Interviewer: The target is an HPr family phosphocarrier from Lachnospiraceae: MVHQTVKIVNPEGMKIGPAGKFCETAMHYDCHIEFHLDDNIESNAKSMLSILGAGAQFGDVIDIICDGQDEEEALAALVELVEGGFADEEEQ

The starting nanobody, numbered sequentially along its chain, is: QVQLVETGGGLVQAGGSLRLSCAASGNTSGIRVMGWYRQAPGKQRELVAAITSNRRPFYADSVQGRFTISRDNAKNAVYLQMNSLTPEDTAVYFCNALNIEGRTVEGQQEYWGQGTQVTVSS

Modelled complex:
């Protein structure tokens, strides 16, 4: 199990577009992936409704948790995505 | 155990409107989020709209301004008003619900309807 906190830096937060990129990225990995917002909100990173229900906004800090055989790769990809503001891959 | 039933699909001409309904039955007390996915032939299923129990809506960019999601918490029902339809909106539309029995991810359960066909002719 690995985990890391990241800050939401895009002004729209986790609306359907950013949530979709997060979920799609998470679905590429076999490990269990969730994130926590505060101590009270847990979200399954592989469920769009769970991500949207968490309601992460600009400036919120989430703790991304990955647990499985590809946990380190998954965490690195998701941290990069969030820190990049959910930018498209074409932004290179 | 939750069952979702979609109604309201059909054939409509471009520029027309349809209203989809999804009723939840069974142990519905834990349903926190409901939404609509669609899947066109040869494409992946995509979330087009979702709504929380507090009636906070979310929309995909492709439907923003044309579709309106609403929710009746007393009936455990969700509705999708689809206006200004185009042939690109042709898909099977699936109702989806997230049941949270606890605060943990392990307590979360997703449910799916069987889908309803929407066909928009040019």
């Amino acid at each position: 199990m690995v985990h890391q906190t990241v800050k939401i830096v895009n002004p729209e937060g986790m609306k359907i577009g950013p949530a979709g990129k997060f979920c799609e990225t998470a679905m590429h990995y076999d490990c269990h992936i969730e994130f926590h917002l505060d101590d009270n909100i847990e979200s399954n990173a592989k469920s769009m409704l769970s991500i949207l229900g968490a309601g992460a906004q600009f400036g919120d800090v989430i703790d991304i948790i990955c647990d499985g055989q590809d946990e380190e790769e998954a965490l690195a990809a998701l941290v990069e995505l969030v820190e990049g503001g959910f930018a498209d891959e074409e932004e290179q | 155990q939750v069952q979702l039933v979609e109604t309201g699909g059909g054939l409509v001409q471009a520029g027309g409107s349809l209203r989809l309904s999804c009723a939840a039955s069974g142990n519905t007390s834990g349903i926190r989020v409901m939404g609509w996915y669609r899947q066109a032939p040869g494409k992946q299923r995509e979330l087009v709209a979702a709504i929380t129990s507090n009636r906070r809506p979310f929309y995909a960019d492709s439907v923003q301004g044309r579709f309106t999601i609403s929710r009746d918490n007393a009936k455990n029902a969700v509705y999708l008003q689809m206006n200004s339809l185009t042939p690109e909106d042709t898909a099977v539309y699936f109702c989806n619900a997230l049941n949270i029995e606890g605060r943990t991810v392990e307590g979360q359960q997703e449910y799916w309807g069987q889908g309803t066909q929407v066909t928009v002719s040019s």

Designer: However plausible, the structures and binding effects here are all predicted, not measured.

Interviewer: The first step is R32K, at a CDR1 position with no steady target contact. Does it improve, impair or maintain predicted binding?

Designer: It is predicted to improve binding, and this variant becomes the template, the design we build on. K32 makes no steady contact either, so the contacts don't explain the gain.

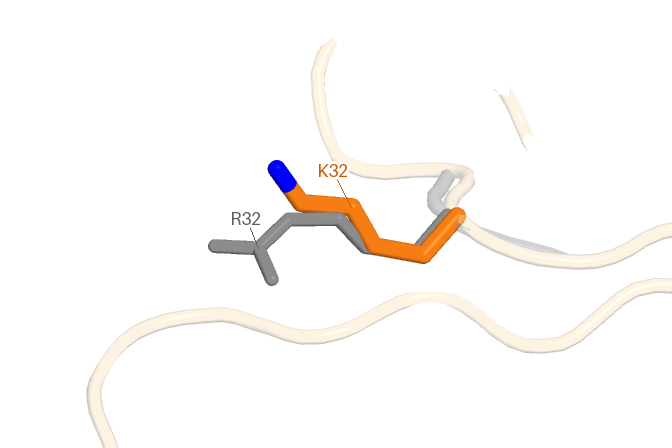
R32K is shown with the old side chain gray and the new one orange; target residues, blue in these close-ups, are too distant to appear here. Here and below, any dashes link polar atoms that lie close in one sampled model; the text follows the consensus of the predictions, so the two can differ.

Interviewer: In Y59E+L98W, the original Y59 in CDR2 grazes target I16, and L98 in CDR3 rests against target L49 and S50. Is this variant expected to bind less well than the template?

Designer: Yes, far weaker binding is predicted. No reliable pose emerges. Tryptophan may crowd target L49, but the new charge at binder position 59 could also contribute.

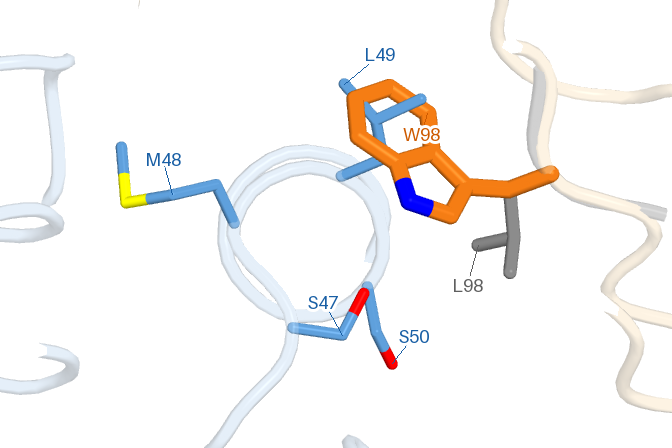
L98W is overlaid on the template's pose beside target S47, M48, L49 and S50.

Interviewer: Binder M34 has no steady contact, while F58 in CDR2 lies against target K15, I16 and L52. Is M34A+F58Y harmful or helpful?

Designer: Neither, by prediction, so the template stays. Y58 keeps those contacts and adds a hydrogen bond to the backbone of target L52, while A34 brushes target L49. The similar ring probably preserves the packing, and the added bond brings the pair no evident gain.

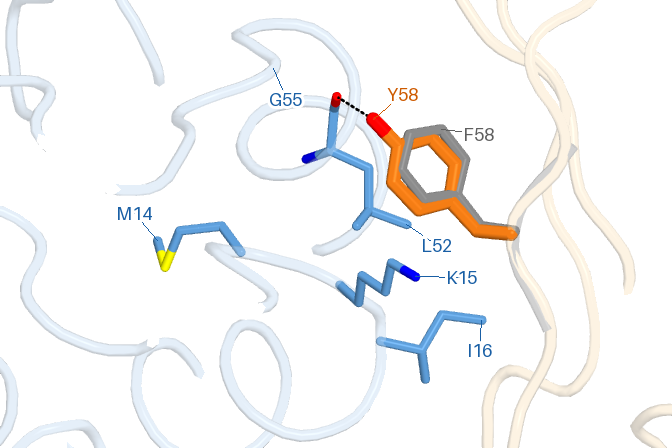
F58Y is shown with target M14, K15, I16, L52 and G55.

Interviewer: R56 in CDR2 skims target G55 and Q57, and R103 in CDR3 hydrogen-bonds to target N40. Can you tell me whether R56N+R103A improves predicted affinity?

Designer: No, predicted affinity drops sharply. The binder cannot be placed with confidence. Alanine cannot make arginine's side-chain hydrogen bond, which may matter, though two arginines disappear together.

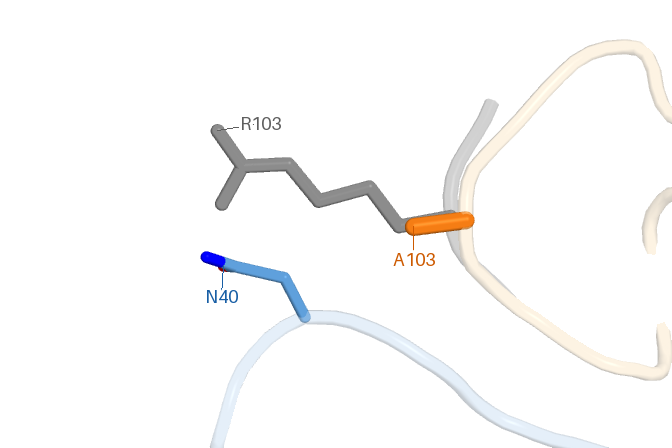
R103A is shown beside target N40.

Interviewer: V33 in CDR1 and N96 in CDR3 both press against target L49. Does V33W+N96L sacrifice modelled binding strength?

Designer: Yes, much of the predicted strength is sacrificed, and there is no dependable pose. Both replacements are hydrophobic, which should suit a leucine partner, so shape is a likelier problem, particularly the bulk of tryptophan.

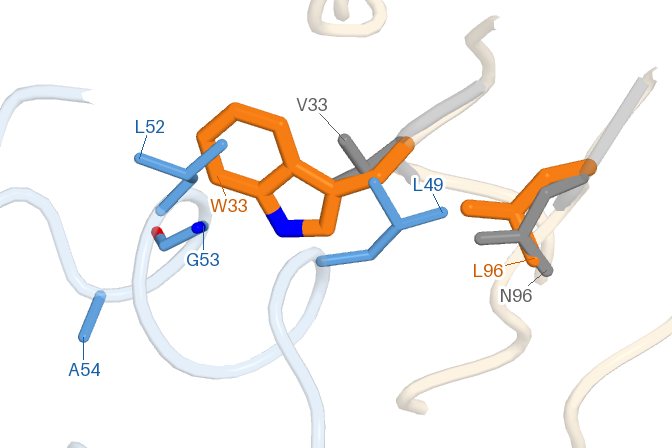
V33W+N96L is overlaid on the template's pose near target L49, L52, G53 and A54.

Interviewer: R55 in CDR2 has no steady contact, and E110 in CDR3 hydrogen-bonds to target S47. Estimate whether R55L+E110D improves, impairs or maintains binding.

Designer: It is expected to improve binding, and both changes join R32K in the template. D110 keeps the bond to target S47, and L55 has no steady contact. The shorter acid may hold that bond with less flexibility, but neither change can be credited alone.

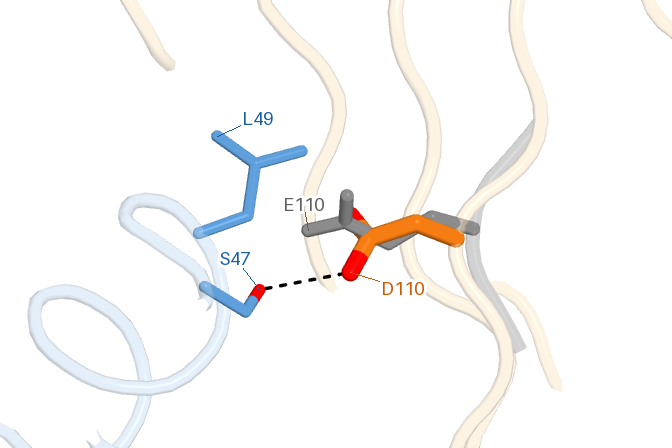
E110D is shown with target S47 and L49.

Interviewer: Y59H+L98D replaces the tyrosine grazing target I16 and the leucine against target L49 and S50. Would one expect it to bind less well than the template?

Designer: Yes, much weaker binding is expected, with no trustworthy pose. Burying an aspartate against target L49 would plausibly be costly, although the histidine's share is unknown.

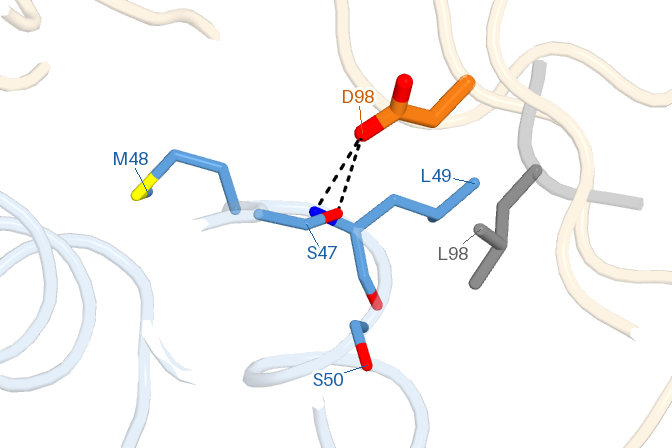
L98D is shown with target S47, M48, L49 and S50.

Interviewer: L98I+V105Y alters that same leucine and a CDR3 valine, which lies along target E34, E42, S43 and N44 and makes a backbone hydrogen bond to E42. Harmful or helpful?

Designer: Very harmful, according to the prediction, which settles on no clear pose. Isoleucine branches closer to the backbone than leucine, and tyrosine is much larger than valine, so either could spoil a close fit.

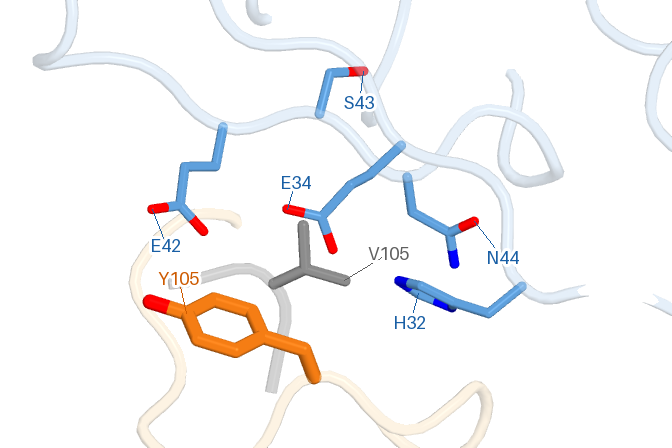
V105Y is overlaid on the template's pose beside target H32, E34, E42, S43 and N44.

Interviewer: Binder V33 sits against target L49, and A50 in CDR2 just reaches target L49 and L52. Does V33D+A50V improve computed affinity?

Designer: No, computed affinity falls steeply, and the pose is uncertain. Aspartate probably gives up water beside the target's leucine without gaining a polar partner. The larger V50 might add crowding.

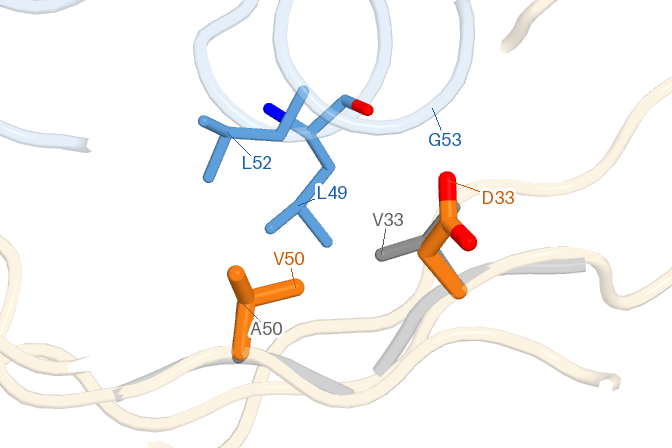
V33D+A50V is overlaid on the template's pose near target L49, L52 and G53.

Interviewer: In this template V33 still meets target L49, while R103 only brushes target E42. Does V33Y+R103S sacrifice predicted strength?

Designer: Yes, a large loss is predicted, without a reliable pose. A ring may not fit where the valine sits, and serine removes a positive charge near an acidic stretch of the target. The two effects can't be separated.

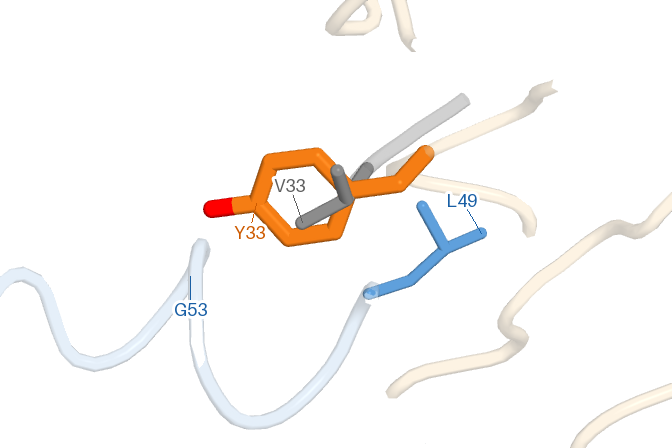
V33Y is shown with target L49 and G53.

Interviewer: Binder M34 now lightly touches target L49, and F58 covers target I16 and L52. What is your estimate for M34V+F58A: improved, impaired or maintained binding?

Designer: Severely impaired, by prediction. No convincing pose remains. Alanine would leave those two hydrophobic target side chains without the ring's cover, a reasonable explanation, though M34V may contribute.

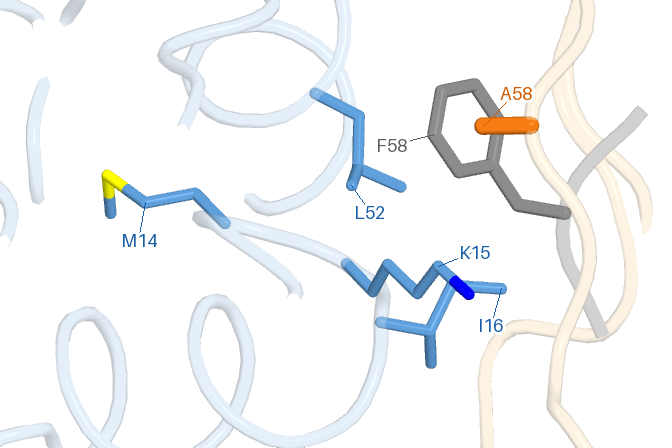
F58A is shown with target M14, K15, I16 and L52.

Interviewer: R56S+F58W replaces an arginine skimming target Q57 and that same ring over target I16 and L52. Is it expected to bind less well than the template?

Designer: Yes, far weaker binding is predicted, and the binder's placement is again unresolved. Tryptophan may be too broad for a spot that accepts tyrosine. However, both steps that remove binder R56 fare badly, so its loss cannot be dismissed.

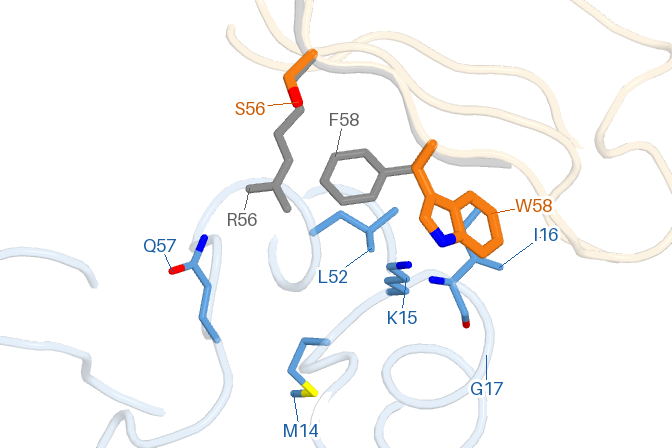
R56S+F58W is overlaid on the template's pose near target K15, I16, L52 and Q57.

Interviewer: V33T+F58I changes the valine on target L49 and the phenylalanine on target I16 and L52. Is it harmful or helpful?

Designer: Harmful in the prediction, though less drastically. T33 still meets target L49, but I58 keeps only target L52, and the binder's framework L47 loses target L49. Threonine's valine-like shape probably preserves its contact, while isoleucine seems unable to span the patch as the ring does.

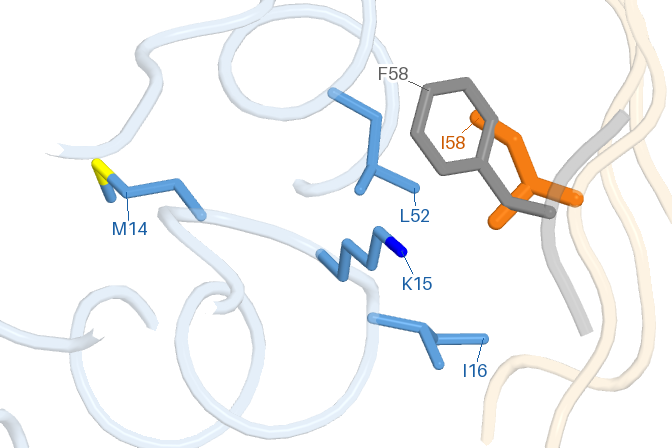
F58I is shown with target M14, K15, I16 and L52.

Interviewer: Binder Y59 grazes target I16, and I100 in CDR3 has no steady contact. Can you say whether Y59V+I100V improves predicted affinity?

Designer: Yes, predicted affinity improves, and both changes enter the template. V59 still only grazes target I16, and V100 has no steady partner, so the contacts offer no explanation. Tyrosine is evidently dispensable here, which casts more suspicion on the L98 changes in the earlier pairs.

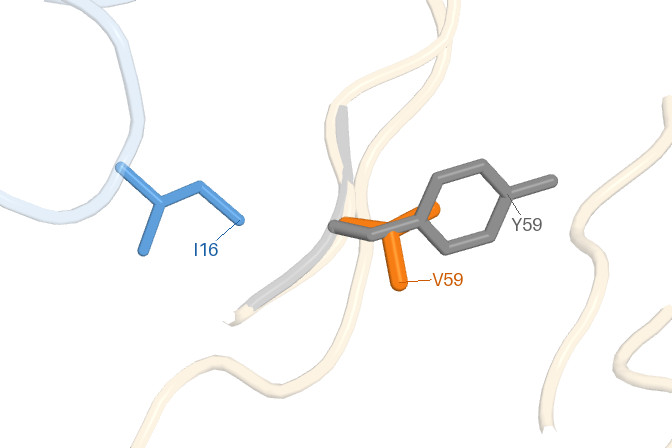
Y59V is shown beside target I16.

Interviewer: V33F alone replaces the valine against target L49. Does it sacrifice modelled binding strength?

Designer: Yes, modelled strength falls greatly. The binder adopts a different pose, with F33 against target I16 and L52. This isolates position 33 and suggests that a ring cannot be accommodated in the original arrangement, consistent with the tryptophan and tyrosine variants.

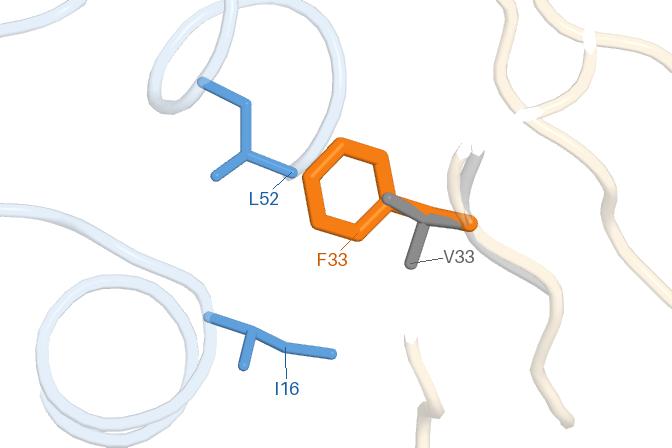
V33F is shown near target I16 and L52, with the template overlaid on the variant's pose.

Interviewer: V33Y+V105N changes that valine on target L49 and the one along target E34, E42, S43 and N44. Does it improve, impair or maintain predicted binding?

Designer: It is predicted to impair binding greatly. The pose shifts, putting Y33 against target I16 and L52. N105 hydrogen-bonds to the backbone of target N40, and the valine's packing and backbone bond to target E42 are gone. The resemblance to V33F suggests the ring could be enough to cause this.

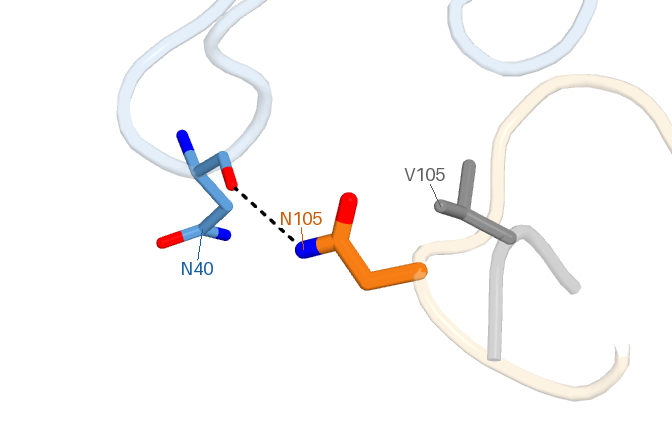
V105N is shown beside target N40, with the template overlaid on the variant's pose.

Interviewer: Binder R103 now hydrogen-bonds to target N40 and the backbone of target D39, while T104 leans on target E42. Would one expect R103S+T104Y to bind less well?

Designer: Yes, far weaker binding is expected. Y104 keeps the contact with target E42, but S103 merely brushes that residue and both hydrogen bonds vanish. Binder L47 also loses target L49. Binder E106 moves away from the like charges of target E34 and E42, but any relief is insufficient. Serine's short reach is a plausible cause, though the tyrosine may also displace the loop.

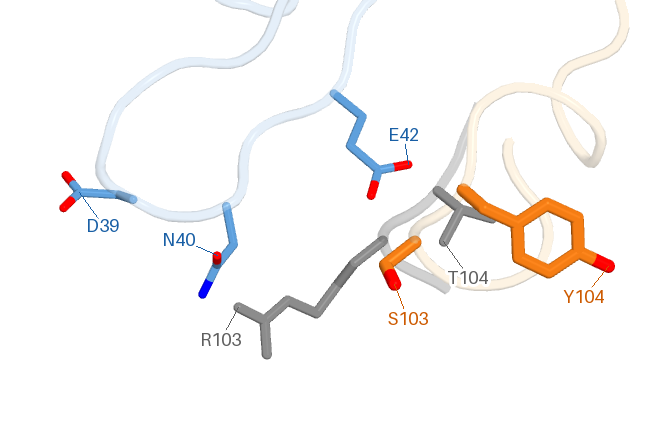
R103S+T104Y is shown with target D39, N40 and E42.

Interviewer: V105Y alone replaces the valine lying along target E34, E42, S43 and N44, its backbone bonded to E42. Harmful or helpful?

Designer: Very harmful, by prediction. Y105 keeps the backbone bond and packs against target H32, E34 and N44, but no longer against E42 or S43. Binder T104 loses target E42, binder L47 loses target L49, and binder E106 moves away from target E34. The ring probably pushes the loop out of its close fit, which could also account for the L98I+V105Y result.

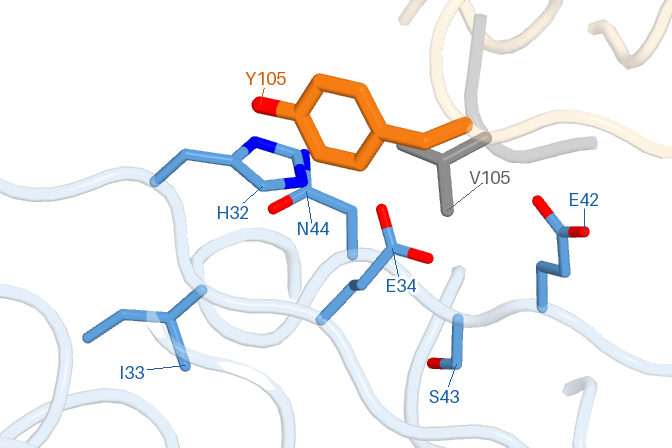
V105Y is shown with target H32, E34, E42, S43 and N44.

Interviewer: Which design comes out best overall?

Designer: The template carrying R32K+R55L+Y59V+I100V+E110D. It has a confidently modelled interface and is predicted to bind far better than the start. Its sequence is: QVQLVETGGGLVQAGGSLRLSCAASGNTSGIKVMGWYRQAPGKQRELVAAITSNLRPFVADSVQGRFTISRDNAKNAVYLQMNSLTPEDTAVYFCNALNVEGRTVEGQQDYWGQGTQVTVSS

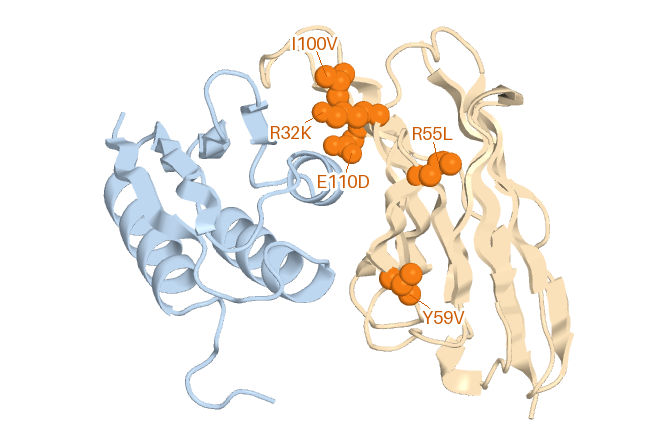
The whole complex is shown with the target pale blue, the binder pale orange and the side chains that differ from the start as orange spheres.

Interviewer: What does this target want from a binder?

Designer: The predictions favor a close, mostly hydrophobic cover over target I16, M48, L49 and L52. Binder V33, L47, N96 and L98 surround target L49, and F58 spans target I16 and L52. From the binder's framework, Y37 and L47 meet target M48, while L47 and A60 meet target I16. Position 33 is best kept small and nonpolar, and position 58 seems to suit phenylalanine or tyrosine. Leucine remains the safest choice at 98, although it is never changed alone.

They also favor a CDR3 that follows the target's polar edge. A compact V105 makes a backbone bond to target E42, with T104 alongside, and the long R103 reaches target D39 and N40. Binder Q108 bonds to target S50 and the backbone of E42, and an acid at 110 bonds to target S47.

The predictions disfavor aromatic rings at binder positions 33 and 105, where single changes give the clearest evidence. Paired changes also argue against acids facing target L49 and against shortening R103. The predicted gains all come from steps that keep these central contacts, making conservative changes or altering residues with little or no target contact.